# Editing a minibinder against ribosomal protein S18-alanine N-acetyltransferase

The target is ribosomal protein S18-alanine N-acetyltransferase from Anthocerotibacteraceae.

Target sequence: MSAILSYQPMTCADLEPVIQIEKVCFGEYWSRRVFEDEISQEGNRLWALWCGSQVVGYSGVWRVLEEAHLTTLAVSPLWRGQHLGELLLWLTLERCRREGAHWLTLEVRPSNQVALKLYLKYGMVEIGRRRRYYPDLEDALVLWRPELQGSACSALLVEREAKLRSVLAQRGFSLNRTEDWALSKALG

Starting binder sequence: NREELERLVEEYQELKRELRRRAAEVSGDLSASEAAKAAFDELSEEEQARFLRVRSALYDFLRSSQ

A model of the two together, with the target as the first chain:
């Protein structure tokens, strides 16, 4: 019998475990009020990944016309080492693609080599650097993933989905079907 | 304010449209990401700085409205 991983819009009921993850991962970079404001916005900006009743991780996306901006992505330390960071990125990209986004962009610390390598695997490219971007004055690398609607992106996501589902099944997990997601209307 | 956001969105969209046009002219044996990177790298330093500055202004504006 496998445990089901569910990917769905975040609600205020989710916030207590989300805030605990945020504290551990980022040291309160986003306050509870920021999460509440994001949840109140049109378009389901925040999504959470669940295993049963436990929050595994979350991601946030702003949508400006054809572009998605990944604002946050975190996995609970209790769930690390199980490919769930890659899964959450895959889920976020696939959702953005299905909602009609053509481009994705984000900022990442140069020191966060794990995340940077993961983003590059998914076809992101570095297009710039913002000096002293983070509270501790570390620069941010600006990454960009063009052509989400293109066949190369679709093929990458299909290939990675197959590998992720296989690895998850070996660990006793299954992911809910993408048809069960609540998706925003596509933007032109 | 809404007028400022609309201005930033319009300018950013114009910059992305031009970049997409240039990327379509890059060699067909590059991936979409490689073509976009190549097109961006071929912009002048002034154009690259403008692209990044407009993008930064847009997302900083949205971030400050939280």
């Amino acid at each position: 019998m496998s445990a089901i991983l569910s990917y769905q819009p975040m609600t205020c009921a989710d916030l207590e475990p989300v805030i605990q993850i945020e504290k551990v991962c980022f040291g309160e970079y986003w306050s509870r009020r920021v999460f509440e404001d994001e949840i109140s916005q049109e378009g389901n900006r925040l999504w959470a990944l669940w295993c049963g009743s436990q929050v595994v991780g979350y991601s946030g996306v702003w949508r400006v016309l054809e572009e998605a901006h990944l604002t946050t992505l975190a996995v609970s330390p209790l769930w690390r080492g199980q490919h769930l960071g890659e899964l959450l990125l895959w889920l976020t990209l696939e959702r953005c693609r299905r909602e009609g986004a053509h481009w994705l962009t984000l900022e990442v610390r140069p020191s966060n080599q794990v995340a940077l390598k993961l983003y590059l695997k998914y076809g992101m490219v570095e297009i710039g650097r913002r000096r002293r971007y983070y509270p501790d004055l570390e620069d941010a690398l600006v990454l960009w993933r063009p052509e989400l609607q293109g066949s190369a992106c679709s093929a990458l996501l299909v290939e990675r989905e197959a590998k992720l589902r296989s690895v998850l099944a070996q660990r006793g997990f299954s992911l809910n079907r993408t048809e069960d997601w609540a998706l925003s209307k596509a933007l032109g | 304010n809404r007028e400022e956001l609309e201005r930033l969105v319009e300018e950013y969209q114009e910059l992305k449209r031009e970049l997409r046009r240039r990327a379509a002219e890059v060699s067909g044996d590059l991936s979409a990401s490689e073509a976009a990177k190549a097109a961006f790298d071929e912009l002048s330093e002034e154009e690259q700085a403008r692209f990044l500055r407009v993008r930064s202004a847009l997302y900083d504006f949205l971030r400050s409205s939280q």

All structures and binding effects described here are computed, not measured.

Trial 1. The starting design is the first template, the design on which edits are made and against which they are judged. S56→Q lengthens a serine in binder helix 3 that rests against target R130 and hydrogen-bonds to it. Predicted affinity decreases, and the edit is dropped. The variant cannot be placed reliably on the target, but glutamine may be too long to keep serine's bond.

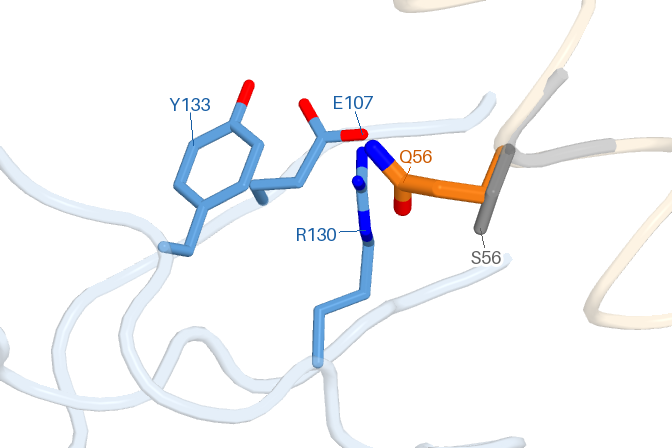
S56→Q overlaid on the template's pose, with the old side chain in gray, the new one in orange, and target E107, R130 and Y133 in blue. Only one of the repeated predictions is pictured each time, with dashes for its possible hydrogen bonds; the text follows the consensus of the predictions, so the two can differ.

Trial 2. R20→A trims a helix 1 arginine that lies against target W103 and forms a salt bridge with target E147. Predicted affinity is about the same, and the template keeps R20. Alanine makes no lasting contact, which suggests that the arginine's interactions bring little net benefit.

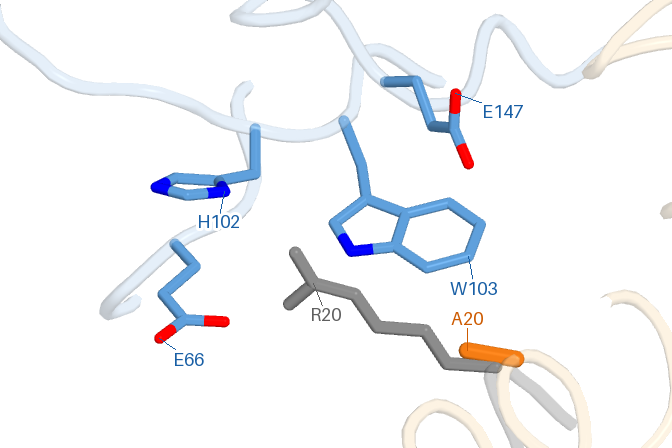
R20→A with target E66, H102, W103 and E147.

Trial 3. V9→I adds a carbon to a helix 1 side chain that touches target L65. The edit is predicted to strengthen binding and enters the template. Isoleucine reaches target V64 as well as L65, probably burying more of this hydrophobic patch.

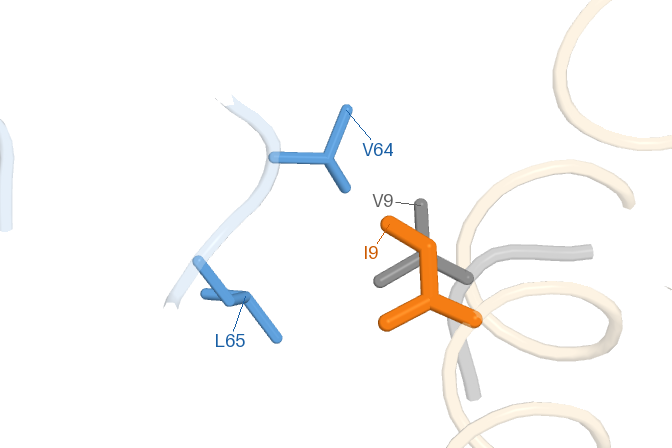
V9→I with target V64 and L65.

Trial 4. R17→E reverses the charge of a helix 1 residue that has no persistent contact with the target. Predicted affinity is lower, so R17 stays. The variant's binding geometry is uncertain, and contacts do not explain the loss. Long-range electrostatics or an effect on the binder's own helix could be responsible.

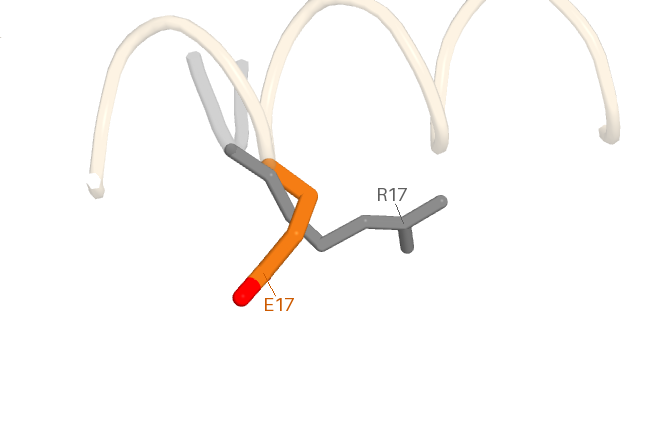
R17→E, with no target residue near enough to be drawn.

Trial 5. E34→S changes a helix 2 residue with no stable target partner, while L52→K replaces a helix 3 leucine lying on target I127 and G128. Predicted affinity decreases sharply, and neither edit is kept. No dependable model of the complex emerges. Putting a charge into a nonpolar contact is a plausible cause, though this trial cannot separate the edits.

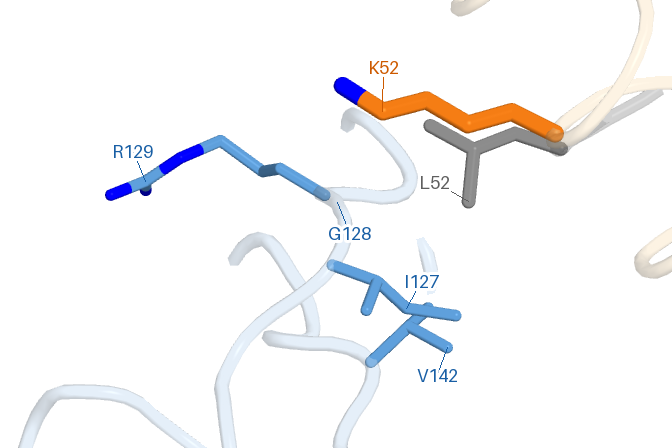
L52→K overlaid on the template's pose, with target I127, G128, R129 and V142.

Trial 6. E34→H, at the same noncontacting position, is paired with Y59→F in helix 3. The tyrosine sits against target W62, H69 and T105 and hydrogen-bonds to target E67. The pair is predicted to weaken binding and is discarded. H34 stays clear of the target, while F59 touches target E67 and H69 but has no hydroxyl to bond with. Binder Y12 also loses its hydrogen bond to E67, although binder K16, S33 and R55 gain contacts. The lost bonds to E67 may explain the result, but H34 could contribute.

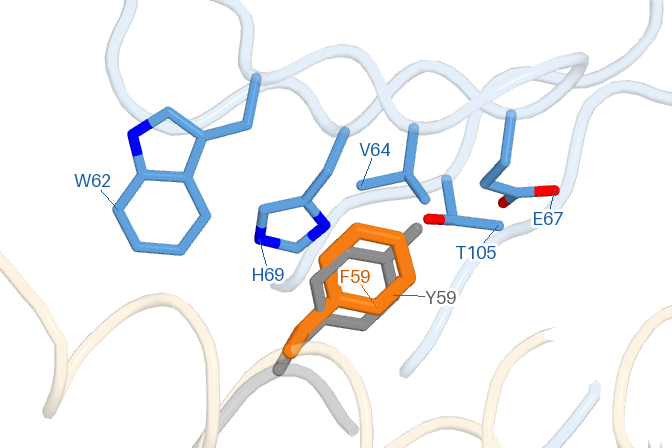
Y59→F with target W62, V64, E67, H69 and T105.

Trial 7. S56→Y puts a ring in place of the serine bonded to target R130, and Y59→N removes the ring that meets target W62, H69 and T105 and bonds to E67. Predicted affinity is much lower, leaving the template unchanged. The new contacts cannot be assigned with confidence. Crowding at position 56, lost aromatic packing at 59, or both could be at work.

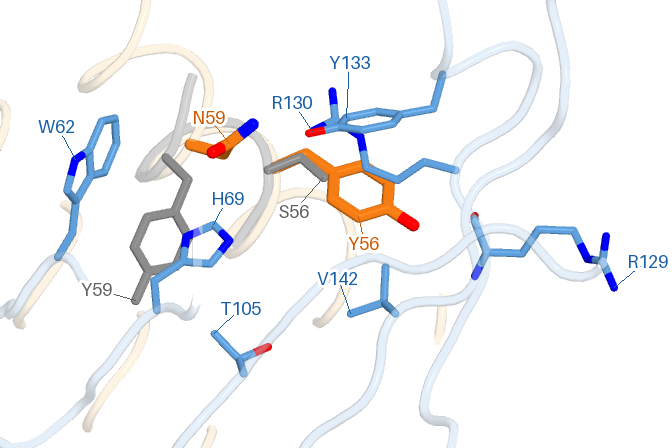
S56→Y and Y59→N overlaid on the template's pose, with target W62, H69, T105, R129, R130, Y133 and V142.

Trial 8. R55→Y replaces a helix 3 arginine that touches target T105 and V142, hydrogen-bonds to T105 and forms a salt bridge with target E107. Predicted affinity increases greatly, and this variant becomes the template. Tyrosine fits against T105, E107 and V142 and hydrogen-bonds to E107, while binder Y59 loses contact with T105. The ring probably suits this strand surface because it satisfies the glutamate without the cost of burying a flexible, charged side chain.

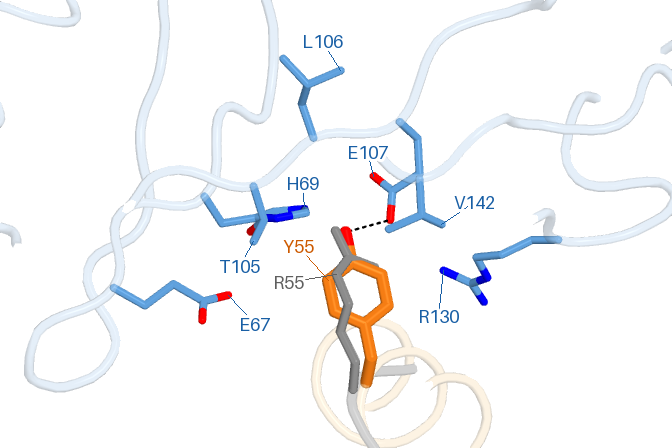
R55→Y with target E67, H69, T105, L106, E107, R130 and V142.

Trial 9. Q13→R and R20→Q both alter helix 1. In the template, Q13 touches target L65 and hydrogen-bonds to target E66, and R20 meets target W103 and E147. Predicted affinity hardly changes, so neither edit is carried forward. R13 keeps L65 and forms a salt bridge with E66, but binder K16 loses its own bridge to E66. Q20 stays against W103 and gains a hydrogen bond to it, giving up E147. These exchanges may simply cancel.

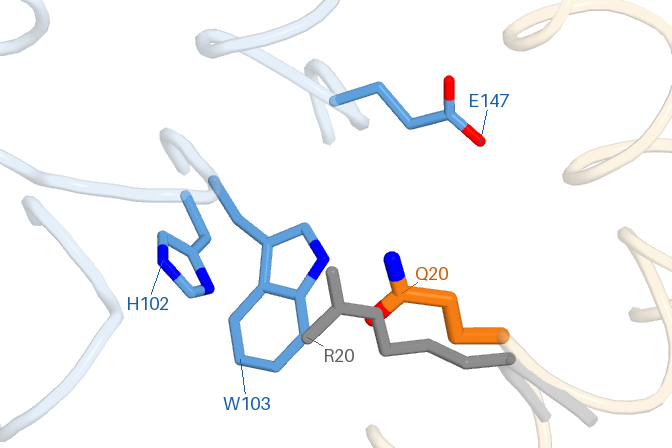
R20→Q with target H102, W103 and E147.

Trial 10. Y55→W enlarges the ring that covers target T105, E107 and V142 and bonds to E107. This is predicted to weaken binding greatly, and Y55 remains. Tryptophan keeps those neighbors and adds target H69, but its hydrogen bond goes to T105 instead. Binder Q13 also loses its bond to target E66. Both arginine and tyrosine offer E107 a polar partner, so covering that carboxylate without one may be costly, as may the extra bulk.

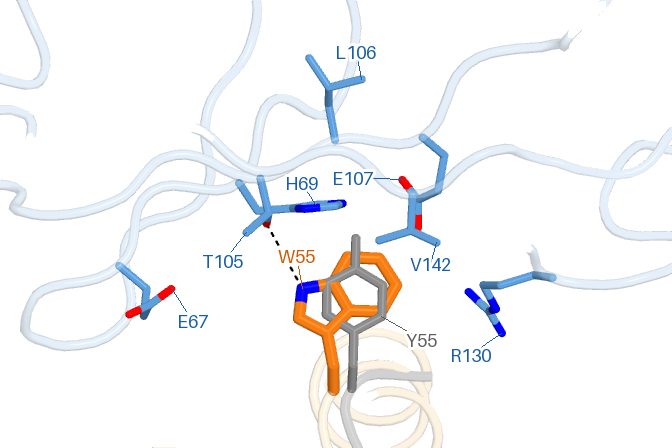
Y55→W with target E67, H69, T105, L106, E107, R130 and V142.

Trial 11. L52→K is made alone, on a template in which the leucine only grazes target G128, R129, R130 and V142. Predicted affinity is far lower, and the edit is rejected. The variant has no well-defined placement, but repulsion between lysine and the nearby target arginines is a reasonable inference. This edit could therefore account for the loss in trial 5 by itself.

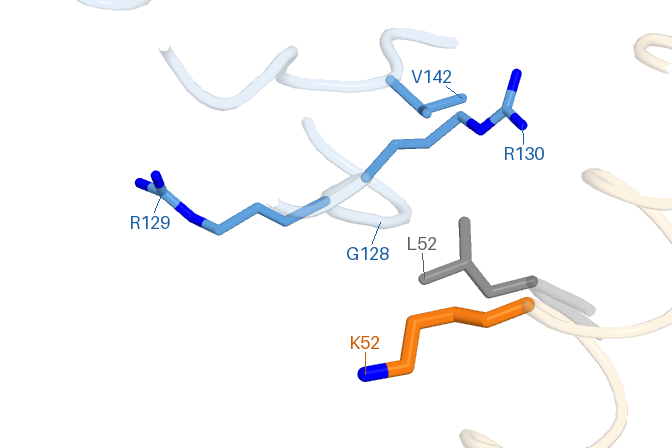
L52→K with target G128, R129, R130 and V142.

Trial 12. L19→H changes a helix 1 contact with target W144, and A32→V enlarges a helix 2 contact with target E147. Predicted affinity is essentially unchanged, and the template stands. Each new side chain keeps its predecessor's partner. Binder Q13 and K16 lose their polar links to target E66, and binder S33 leaves target P146, so those contacts may be modest in value or offset by the new residues.

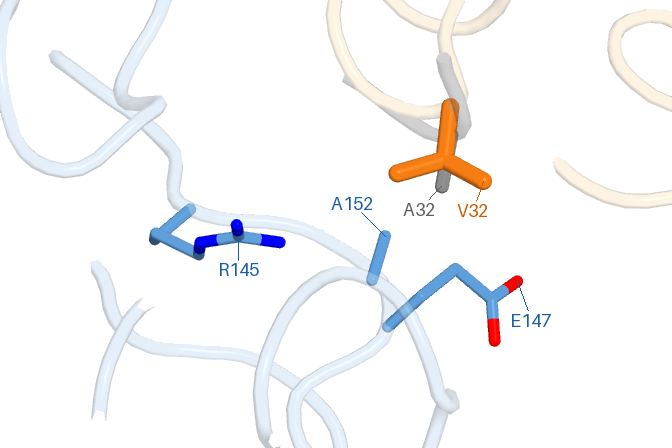
A32→V with target R145, E147 and A152.

Trial 13. L52→I shifts the branch point of the leucine that brushes target G128, R129, R130 and V142. Little effect on binding is predicted, and the edit is not adopted here. Isoleucine settles on G128 and binder Y55 gains contact with R130, while binder Q66 loses target W62. Unlike lysine, isoleucine keeps the site nonpolar, which probably explains why it is tolerated.

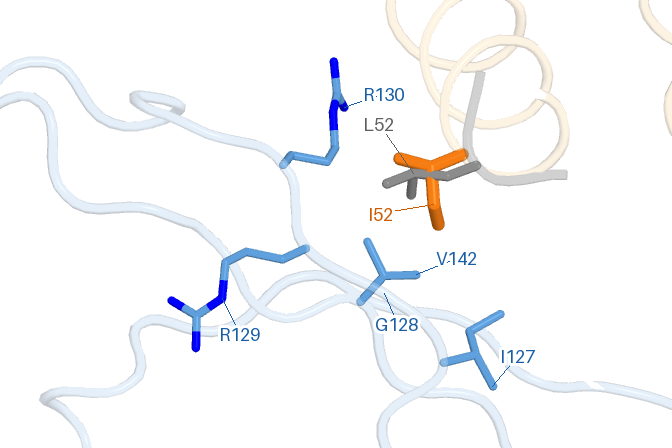
L52→I with target I127, G128, R129, R130 and V142.

Trial 14. Y55→F removes the hydroxyl bonded to target E107, and S56→Y replaces the serine bonded to target R130. Predicted affinity decreases steeply, and both edits are dropped. The modelled complex is too uncertain to show new contacts. The missing hydroxyl may matter, but S56→Y also features in the large loss of trial 7, and neither edit is isolated.

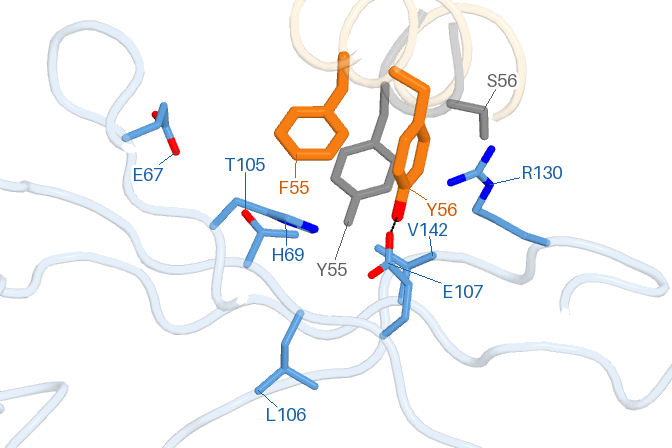
Y55→F and S56→Y with target E67, H69, T105, L106, E107, R130 and V142.

Trial 15. R20→A is repeated on the template containing I9 and Y55, where the arginine still meets target W103 and E147. Predicted affinity again holds steady, and R20 is retained. Alanine gives up both contacts, a reminder that a modelled salt bridge need not add much, perhaps because water serves the separated charges about as well.

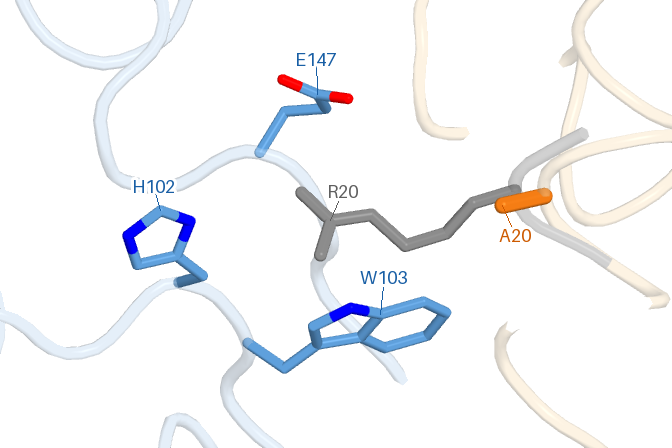
R20→A with target H102, W103 and E147.

Trial 16. A36→L enlarges a helix 2 alanine that touches target P146. It comes with L52→I, at the leucine lying loosely by target G128, R129, R130 and V142. Predicted affinity is higher, and both edits join the template. L36 spans target I127, W144 and P146, and I52 rests on G128. Binder Y12 and K16 gain contact with W144, while Y55 trades target T105 for R130. Since L52→I alone is neutral in trial 13, the gain likely comes from leucine filling hydrophobic space beyond alanine's reach.

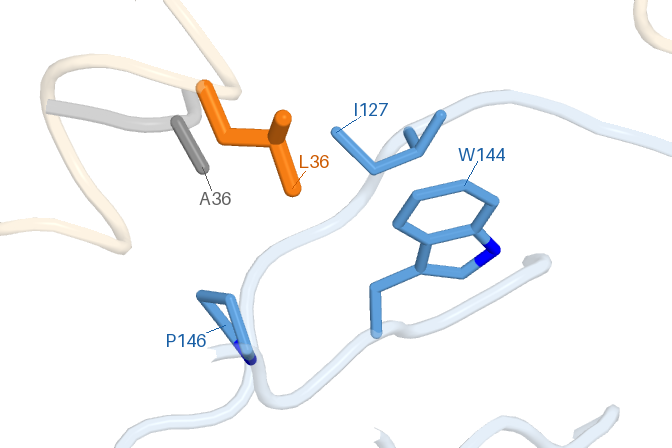
A36→L with target I127, W144 and P146.

Trial 17. Y59→Q replaces the tyrosine that now lies against target W62, V64 and H69 and hydrogen-bonds to target E67. The edit is predicted to weaken binding, so Y59 stays. Glutamine keeps only H69. Elsewhere, binder L62 picks up V64 and binder I9 loses target L65. Together with the phenylalanine and asparagine variants, this suggests that the site benefits from both the ring and its hydroxyl.

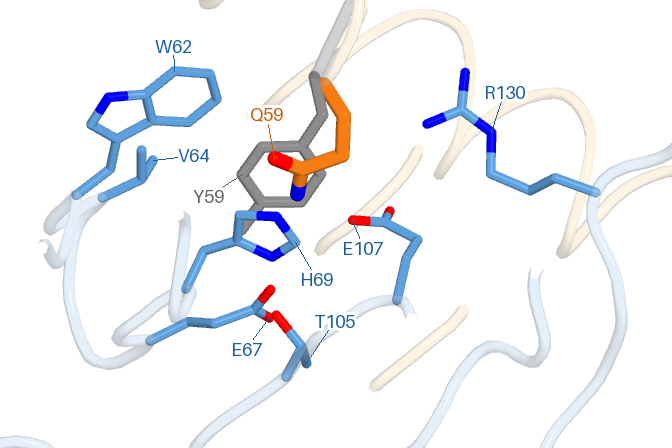
Y59→Q with target W62, V64, E67, H69, T105, E107 and R130.

The best design overall is the template from trial 16. It carries V9→I, A36→L, L52→I and R55→Y, and its predicted affinity is much higher than that of the starting design.

Final binder sequence: NREELERLIEEYQELKRELRRRAAEVSGDLSASEALKAAFDELSEEEQARFIRVYSALYDFLRSSQ

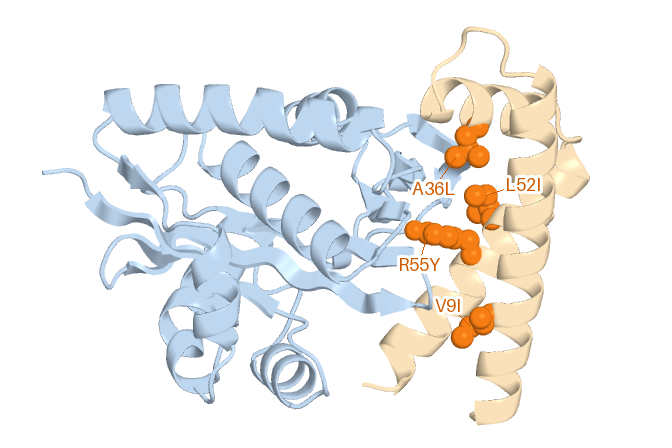
The final complex, with the target in pale blue, the binder in pale orange and the side chains that differ from the start as orange spheres.

Against this target, the predictions favor a binder anchored by helix 3 tyrosines that combine packing with a hydrogen bond to a glutamate: Y55 with target E107, and Y59 with target E67. They also favor aliphatic side chains large enough to cover the flanking hydrophobic patches, with I9 on target V64 and L65, and L36 on target I127, W144 and P146. Binder position 52 suits leucine or isoleucine, and position 56 suits a small serine bonded to target R130. Binder position 20 can do without its salt bridge, and positions 13, 19 and 32 tolerate the paired edits tried.

The predictions disfavor lysine at binder position 52, tryptophan at 55, the larger side chains tried at 56 and the loss of tyrosine at 59. They also disfavor glutamate at 17, even though the arginine there makes no lasting contact with the target.